The target was a PilZ domain-containing protein from Clostridiaceae, possibly a single domain of it.

Target sequence: MVVEKRRYKRVKFDCEILYPTVIYNNEKRLFSDNCKLYTVDISEAGIALKSNFFIPKDAFITFFLRIEDHLPFRALVKVRWNKSSNGFFFCGGEFIALNLEDIHKIRTYITKHTNNMEV

Starting nanobody (both chains numbered sequentially): QVQLVESGGGLVQAGGSLRLSCAASGFTVSNNAIHWYRQAPGKEREWVAAIDFFFPGTHYADSVKGRFTISRDNAKNTVYLQMNSLKPEDTAVYYCNVAVGTRSGGFRSYWGQGTQVTVSS

Predicted starting complex, target first:
């Protein structure tokens, strides 16, 4: 059986993440004053991030995510890729265990802003 | 004033070694991630390695893993790239690079002028 992989629309989403926790190899790390983390784009399935520090593949990142005027929700992201560009680290990952309410917040945002993506 | 100065490039035969230096001023290398990039003629600039202050310390592009080692000397505020087992495809201008946070909450990227590495067969 061939499993078809549906691409989710990705739209620009630029927000500073203030108090993330990064978990890797069962070790938890909290932000210091030197650490900066921003979102880059978002889909129903995942998020891309930009930072001035490295986040390993297979790390988990947990943080509060606020989409427009909705209440913030706690996101958990498993990092699937990373790369470097212009002195920044970028990473992308998939959301783990989002509830339907939080998926709806993301979906509504994407619908409003779909002109930032090719399908 | 943030400044990065690369040195240590040159001509070397395939299989040889070089050590590049990136002397930094205007920020501390111990509190920032420092990157090496390279650009071959007619190609886009590509990331090579980084030394980080958060996790896990050093990081490499697949094309250089096992051959290149990035390190730093905090007392000299300098980052090094030890390049071993050099191949002709490593020929490029090598740049060091840092992104520093600004008061406005964004980043500003700084680049050195580069140092040429030429690997002959």
């Amino acid at each position: 059986m061939v499993v078809e992989k549906r691409r989710y629309k990705r739209v620009k989403f630029d927000c500073e993440i203030l108090y993330p926790t990064v978990i890797y190899n069962n070790e938890k790390r909290l932000f210091s004053d030197n650490c900066k983390l921003y979102t880059v784009d978002i889909s129903e399935a995942g998020i891309a991030l930009k930072s001035n520090f490295f986040i390993p593949k297979d790390a988990f990142i947990t943080f509060f995510l606020r989409i427009e005027d909705h209440l913030p929700f706690r996101a958990l992201v498993k990092v699937r890729w990373n790369k470097s560009s212009n002195g920044f680290f970028f990473c992308g990952g998939e959301f783990i265990a989002l509830n339907l309410e939080d998926i709806h917040k993301i979906r509504t945002y994407i619908t409003k802003h779909t002109n930032n993506m090719e399908v | 004033q943030v400044q990065l100065v690369e040195s240590g490039g040159g001509l070397v035969q395939a299989g040889g070694s070089l050590r590049l230096s990136c002397a930094a001023s205007g920020f501390t290398v111990s509190n920032n991630a420092i990157h090496w990039y390279r650009q071959a003629p007619g190609k886009e600039r590509e990331w090579v390695a980084a030394i980080d202050f958060f996790f896990p310390g050093t990081h490499y592009a697949d094309s250089v893993k096992g051959r290149f080692t990035i390190s730093r000397d905090n007392a000299k505020n300098t980052v090094y790239l030890q390049m071993n087992s050099l191949k002709p495809e490593d020929t490029a201008v090598y740049y060091c690079n840092v992104a520093v946070g600004t008061r406005s909450g964004g980043f500003r990227s700084y680049w050195g002028q580069g140092t040429q590495v030429t690997v002959s067969s």

All structures and effects described here were predicted, and no binding measurement contributed to them.

With H35I+S109K, predicted binding was weaker than for the starting design. Binder H35, in CDR1, had hydrogen-bonded to target S84 and the G87 backbone while resting against G87 and F89. Binder S109, in CDR3, had bonded to the target's N86 backbone. Isoleucine has no side-chain donor or acceptor, and lysine is far longer than serine, but the variant could not be placed reliably, so either change may have been responsible.

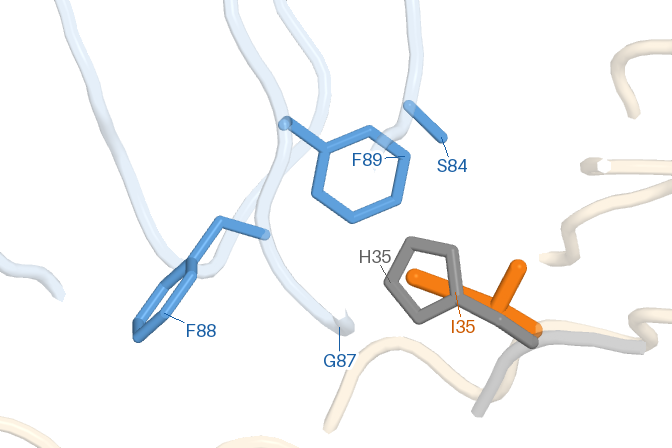
H35I beside target S84, G87, F88 and F89, with the old side chain gray, the new one orange and target residues blue. Each close-up shows one of several predicted models, with close polar atoms joined by dashes; some don't hold up in repeat predictions, and the text doesn't count them.

D52R+F107N had a strongly negative predicted effect. In CDR2, binder D52 had lain against target F53 and F54 and hydrogen-bonded to the F54 backbone. In CDR3, F107 had covered target K36, Y38, S51, N52 and F88. No dependable binding mode emerged. Arginine cannot accept a hydrogen bond as aspartate can, and asparagine offers little nonpolar surface, though the two effects could not be separated.

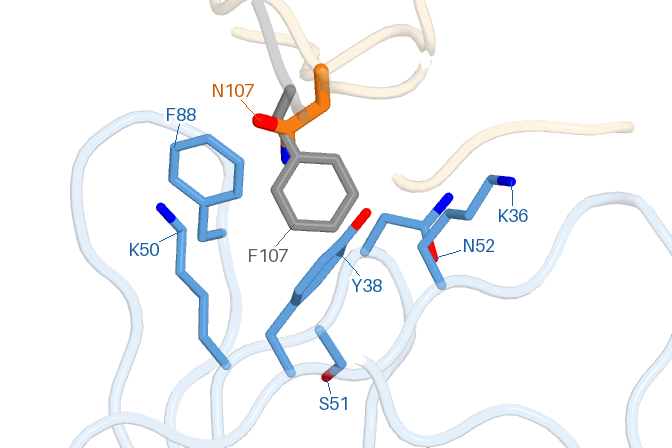
F107N, overlaid on the earlier design's pose, with target K36, Y38, N52 and F88.

F107G+S109A left predicted binding about level with the start. Binder G107 only grazed target K50 and F88, and A109 leaned on target N86 without the serine's hydrogen bond. Bonds from binder Y37 to the target's G87 backbone and from the binder's G105 backbone to target Y38 also disappeared. The contacts did not explain why these losses cost so little, but the ring at 107 was evidently dispensable in this setting. The start remained the running best.

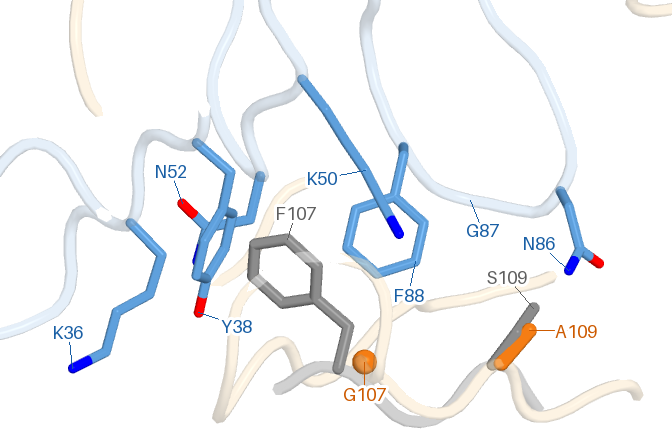
F107G+S109A near target K36, Y38, K50, N86 and F88.

The H35W+H59V variant was expected to be a much weaker binder, and its position on the target was uncertain. Binder H35 had sat against target G87 and F89, where the larger tryptophan may not have fitted. Binder H59, in CDR2, had touched target F54, which a short valine might not reach. Both replacements of H35 had now accompanied a setback, although neither was tested alone.

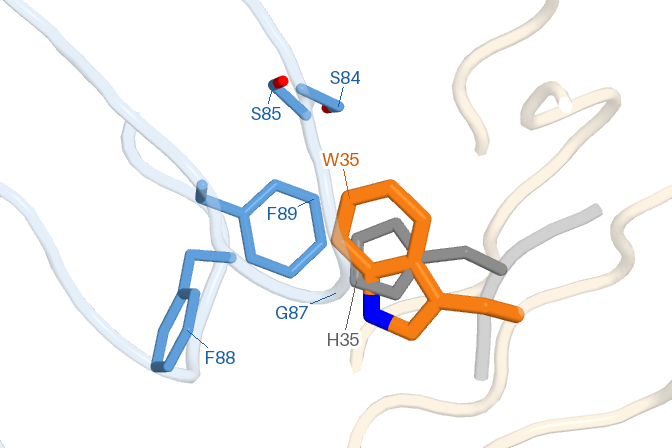
H35W among target S84, S85, G87, F88 and F89.

The modelled interface improved with F107W+S109V, and this variant became the running best. Binder W107 kept the phenylalanine's contacts with target K36, Y38, N52 and F88, and reached K50 in place of S51. V109 exchanged the serine's bond to the target's N86 backbone for contact with target F88. A broader ring and a small hydrophobic neighbour plausibly suited this patch of aromatic rings and lysine stems, but their individual shares were unknown.

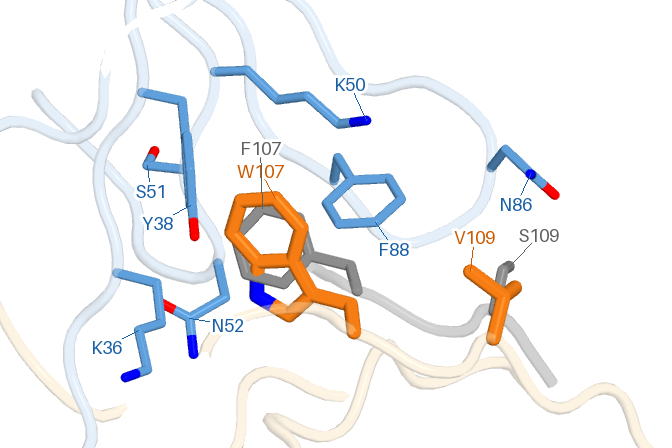
F107W+S109V with target K36, Y38, K50, N52, N86 and F88.

For F54H+G106I, the predicted effect was roughly neutral, and neither change was kept. In CDR2, binder H54 retained target F31, C35 and F53 but lost the phenylalanine's contacts with V22 and R29. In CDR3, G106 had brushed target Y38, whereas I106 found no lasting partner. Binder W107 gained a hydrogen bond to Y38, while the bonds from binder Y37 to target G87 and from G105 to Y38 were lost, as was binder F55's contact with target Y24. A smaller, more polar ring seemed tolerable at 54.

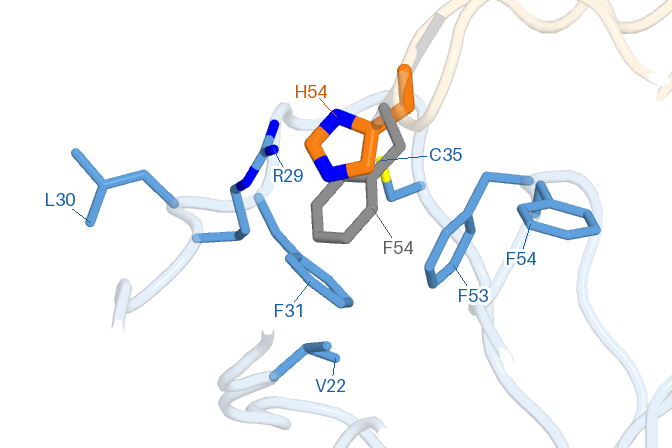
F54H near target V22, R29, F31, C35 and F53.

Predicted binding was far weaker after F54G+N97R, with no trustworthy placement of the nanobody. Glycine removed the binder ring that had lain among target V22, R29, F31, C35 and F53. At the base of CDR3, arginine replaced the short amide that had hydrogen-bonded to the target's G87 backbone. An emptied hydrophobic site, crowding beside G87, or both could have accounted for the result.

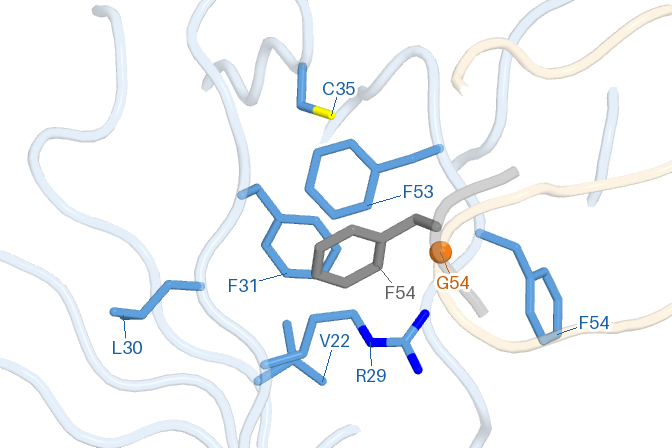
F54G with target V22, R29, F31, C35 and F53.

D52E+F55A+G101L+S104A gave a variant expected to be a stronger binder, and all four changes were carried forward. Binder E52 preserved the aspartate's contact and backbone hydrogen bond with target F54 and also reached target F53 and F89, probably through its extra methylene. A55 gave up the phenylalanine's contacts with target V22, Y24, R29 and P56, so these were apparently not essential. In CDR3, L101 just reached target K36, while position 104 stayed out of steady contact.

Elsewhere, binder H59 gained contact with target F89, and W107 bonded to target Y38. Binder Y37 lost its bond to the target's G87 backbone, binder F53 left target F53, and binder F54 left target V22. No single change could be credited with the net gain.

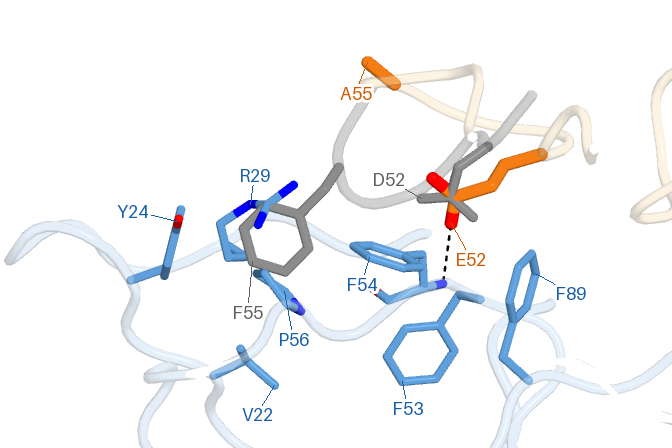
D52E+F55A with target V22, Y24, R29, F53, F54, P56 and F89.

With A99L+L101G, the modelled interface deteriorated sharply, and no reliable arrangement was found. Binder A99, in CDR3, had fitted against target G87 and F88, while L101 had made only glancing contact with target K36. Because earlier designs had docked with glycine at 101, the likelier explanation was that leucine was too bulky for the space at 99.

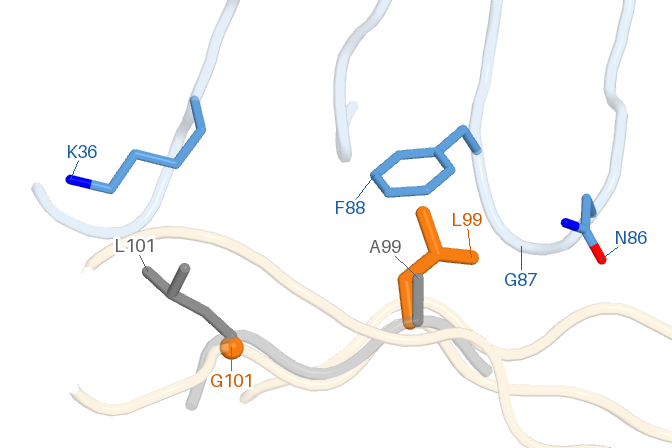
A99L+L101G, overlaid on the earlier design's pose, with target K36, N86, G87 and F88.

I34M+F53W had a positive predicted effect and became the running best. Binder W53, in CDR2, kept the phenylalanine's contacts with target loop residues N34, C35 and N52 and added a hydrogen bond to target S32. Tryptophan combines a flat surface with an NH donor, which plausibly suited these largely polar loops. Binder residue 34, in CDR1, had no steady contact before or after, but could have contributed indirectly. Binder Y37 also regained its bond to the target's G87 backbone, and L101 settled against target K36.

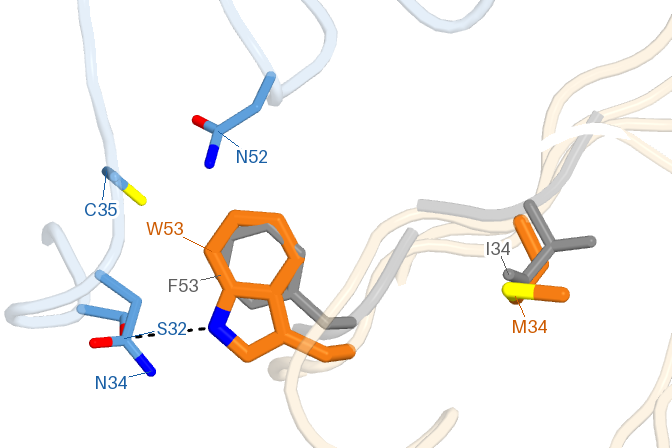
I34M+F53W with target S32, N34, C35 and N52.

Predicted binding was essentially unchanged by P56R+W107F, so the running best stood. Binder P56, in CDR2, had made no steady contact, and the arginine merely skimmed target R29, L30, C35 and F53. Binder F107 covered target K36, Y38, N52 and F88 as the tryptophan had, but without the hydrogen bond to Y38. V109 picked up contact with target F88, which may have offset that loss.

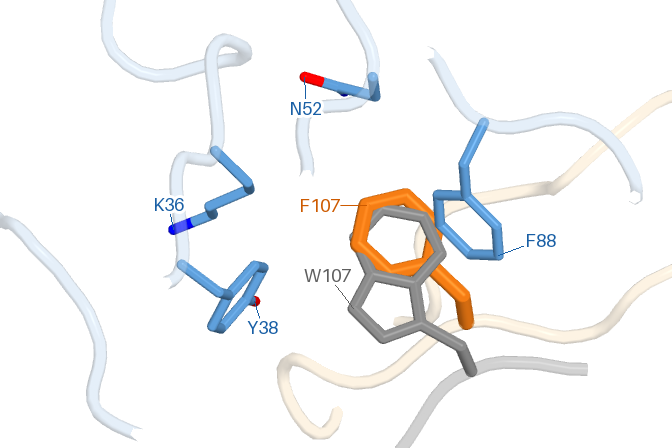
W107F beside target K36, Y38, N52 and F88.

T28S+W107F likewise left the modelled interface about as good as before, and was not adopted. Binder position 28, in CDR1, made no lasting contact as either threonine or serine, which gave a cleaner view of 107. Phenylalanine again kept the packing and lost the bond to target Y38, and binder V109 again met target F88. Either ring therefore seemed to serve, and the tryptophan's hydrogen bond appeared to add little.

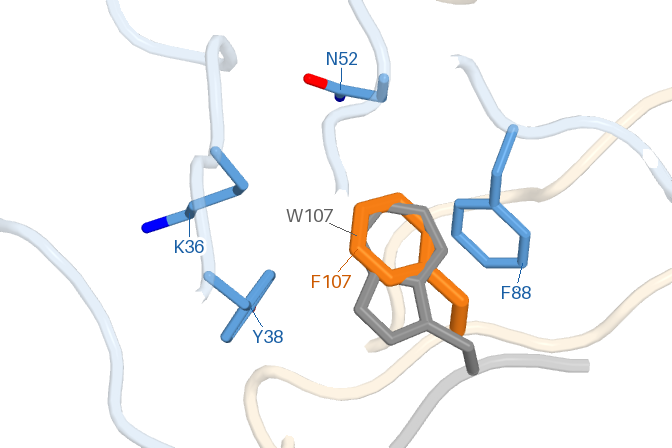
W107F with target residues K36, Y38, N52 and F88 drawn.

The predicted effect of W53A+V109Q was strongly negative, and the model settled on no convincing complex. Alanine removed the binder ring that had bonded to target S32 and covered N34, C35 and N52. Glutamine put a longer, polar side chain where binder V109 had rested on target N86. Losing the ring was a plausible cause, but glutamine, like lysine earlier, may also have been too long for 109.

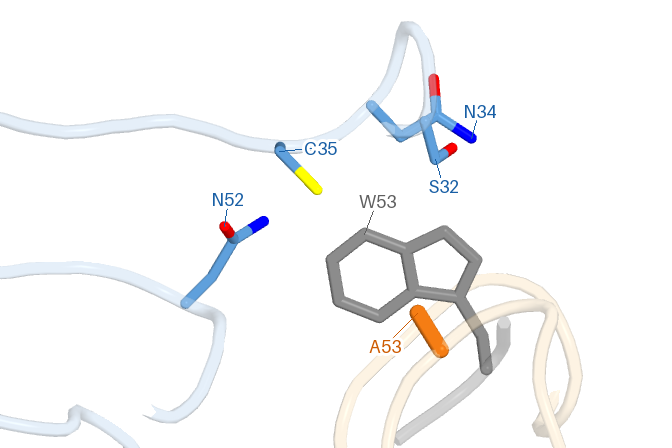
W53A, overlaid on the earlier design's pose, with target S32, N34, C35 and N52.

A99T+L101A+W107S+V109K was expected to bind much more weakly, and its binding mode was unresolved. All four changes fell on CDR3 residues that had touched the target: A99 at G87 and F88, L101 at K36, W107 at K36, Y38, N52 and F88, and V109 at N86. Since glycine had been tolerated at 107, the missing ring was not necessarily the cause. A branched residue at 99 or the lysine at 109 could have mattered as much.

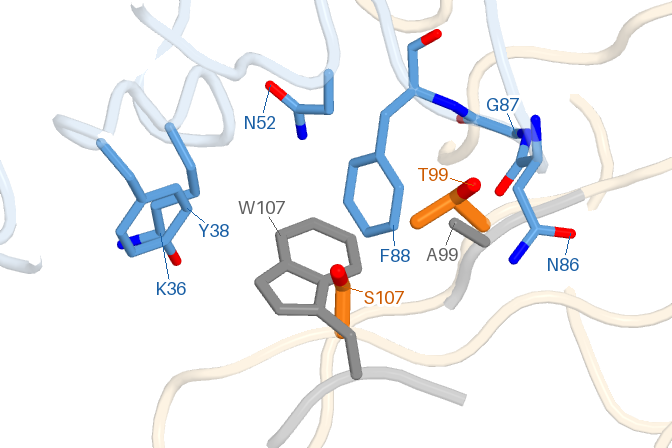
W107S and A99T, overlaid on the earlier design's pose, with target K36, Y38, N52, N86, G87 and F88.

E52I+L101V made the modelled interface deteriorate markedly. Binder I52 touched only target F89, losing the glutamate's contacts with target F53 and F54 and its hydrogen bond to the F54 backbone. The shorter V101 hardly reached target K36. Bonds from binder Y37 to the target's S85 backbone and from W107 to target Y38 also went, although V109 gained contact with target F88. Position 101 had made little or no contact in earlier designs, so the lost bond at 52 was the more probable cause, despite the aromatic surroundings.

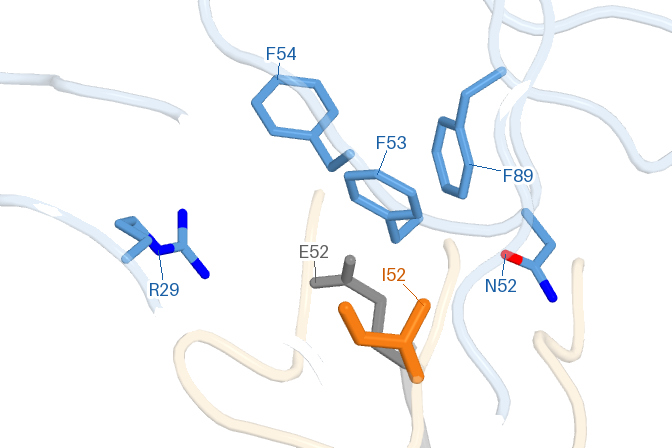
E52I near target R29, N52, F53, F54 and F89.

For E52N+N97D, predicted binding was much weaker, and the nanobody could not be positioned with any certainty. Binder E52 had bonded to the target's F54 backbone, and binder N97 to the target's G87 backbone. Asparagine at 52 was shorter and uncharged, while aspartate at 97 lacked the amide donor and may have placed a charge in a sheltered spot. Either could have disrupted a backbone bond.

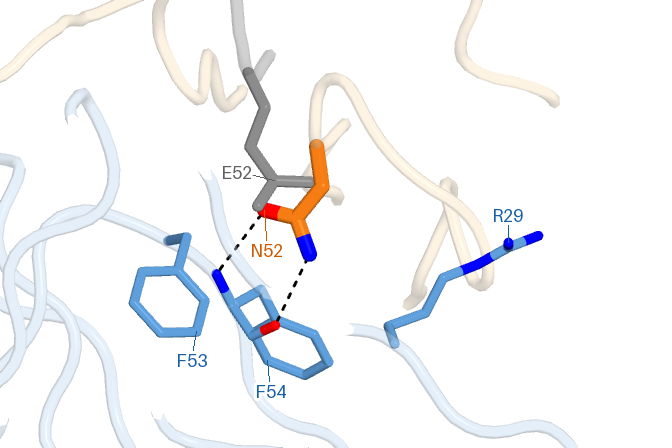
E52N with target R29, F53 and F54.

The best design overall was the one reached with I34M+F53W, carrying I34M+D52E+F53W+F55A+G101L+S104A+F107W+S109V relative to the start. It was expected to be a far stronger binder than the starting nanobody, and its interface was modelled with confidence.

Final sequence: QVQLVESGGGLVQAGGSLRLSCAASGFTVSNNAMHWYRQAPGKEREWVAAIEWFAPGTHYADSVKGRFTISRDNAKNTVYLQMNSLKPEDTAVYYCNVAVLTRAGGWRVYWGQGTQVTVSS

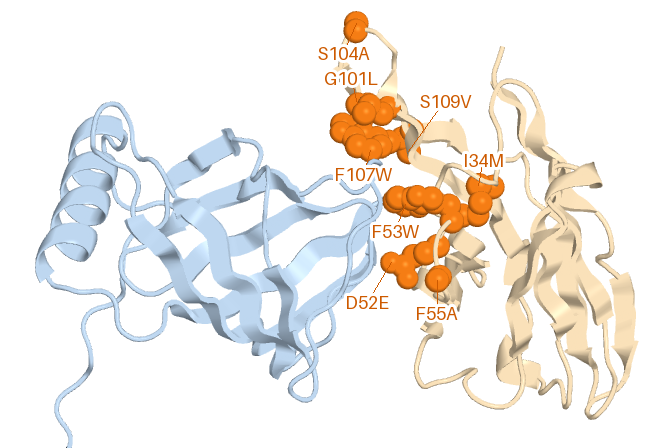
The whole final complex, with the target pale blue, the binder pale orange and side chains that differ from the start as orange spheres.

The predictions favored a binder that held the target's S84–F89 turn and its flanking strands. Binder H35, Y37 and N97 supplied hydrogen bonds to the backbone there, W111 bonded to N86, and W47 and A50 lay against S84 and F89. Small side chains suited the neighbouring positions, with alanine at 99 and valine at 109. Variants that replaced H35 or N97, enlarged 99, or put a long polar residue at 109 all fared worse, though always alongside other changes.

In CDR2, the models favored an acidic residue at 52 to bond with the target's F54 backbone, with glutamate in the best design and H59 resting on the same target residue. They also favored rings at binder 53 and 54: tryptophan against target S32, N34, C35 and N52, and phenylalanine, or possibly histidine, against target C35 and F53. Arginine, isoleucine or asparagine at 52, and removal of either ring, appeared only in much poorer variants.

At the target's K36, Y38 and F88 patch, tryptophan and phenylalanine at binder 107 did about equally well, with L101 adding contact to K36. Binder positions 28, 55, 56, 104 and 106 appeared to ask for little.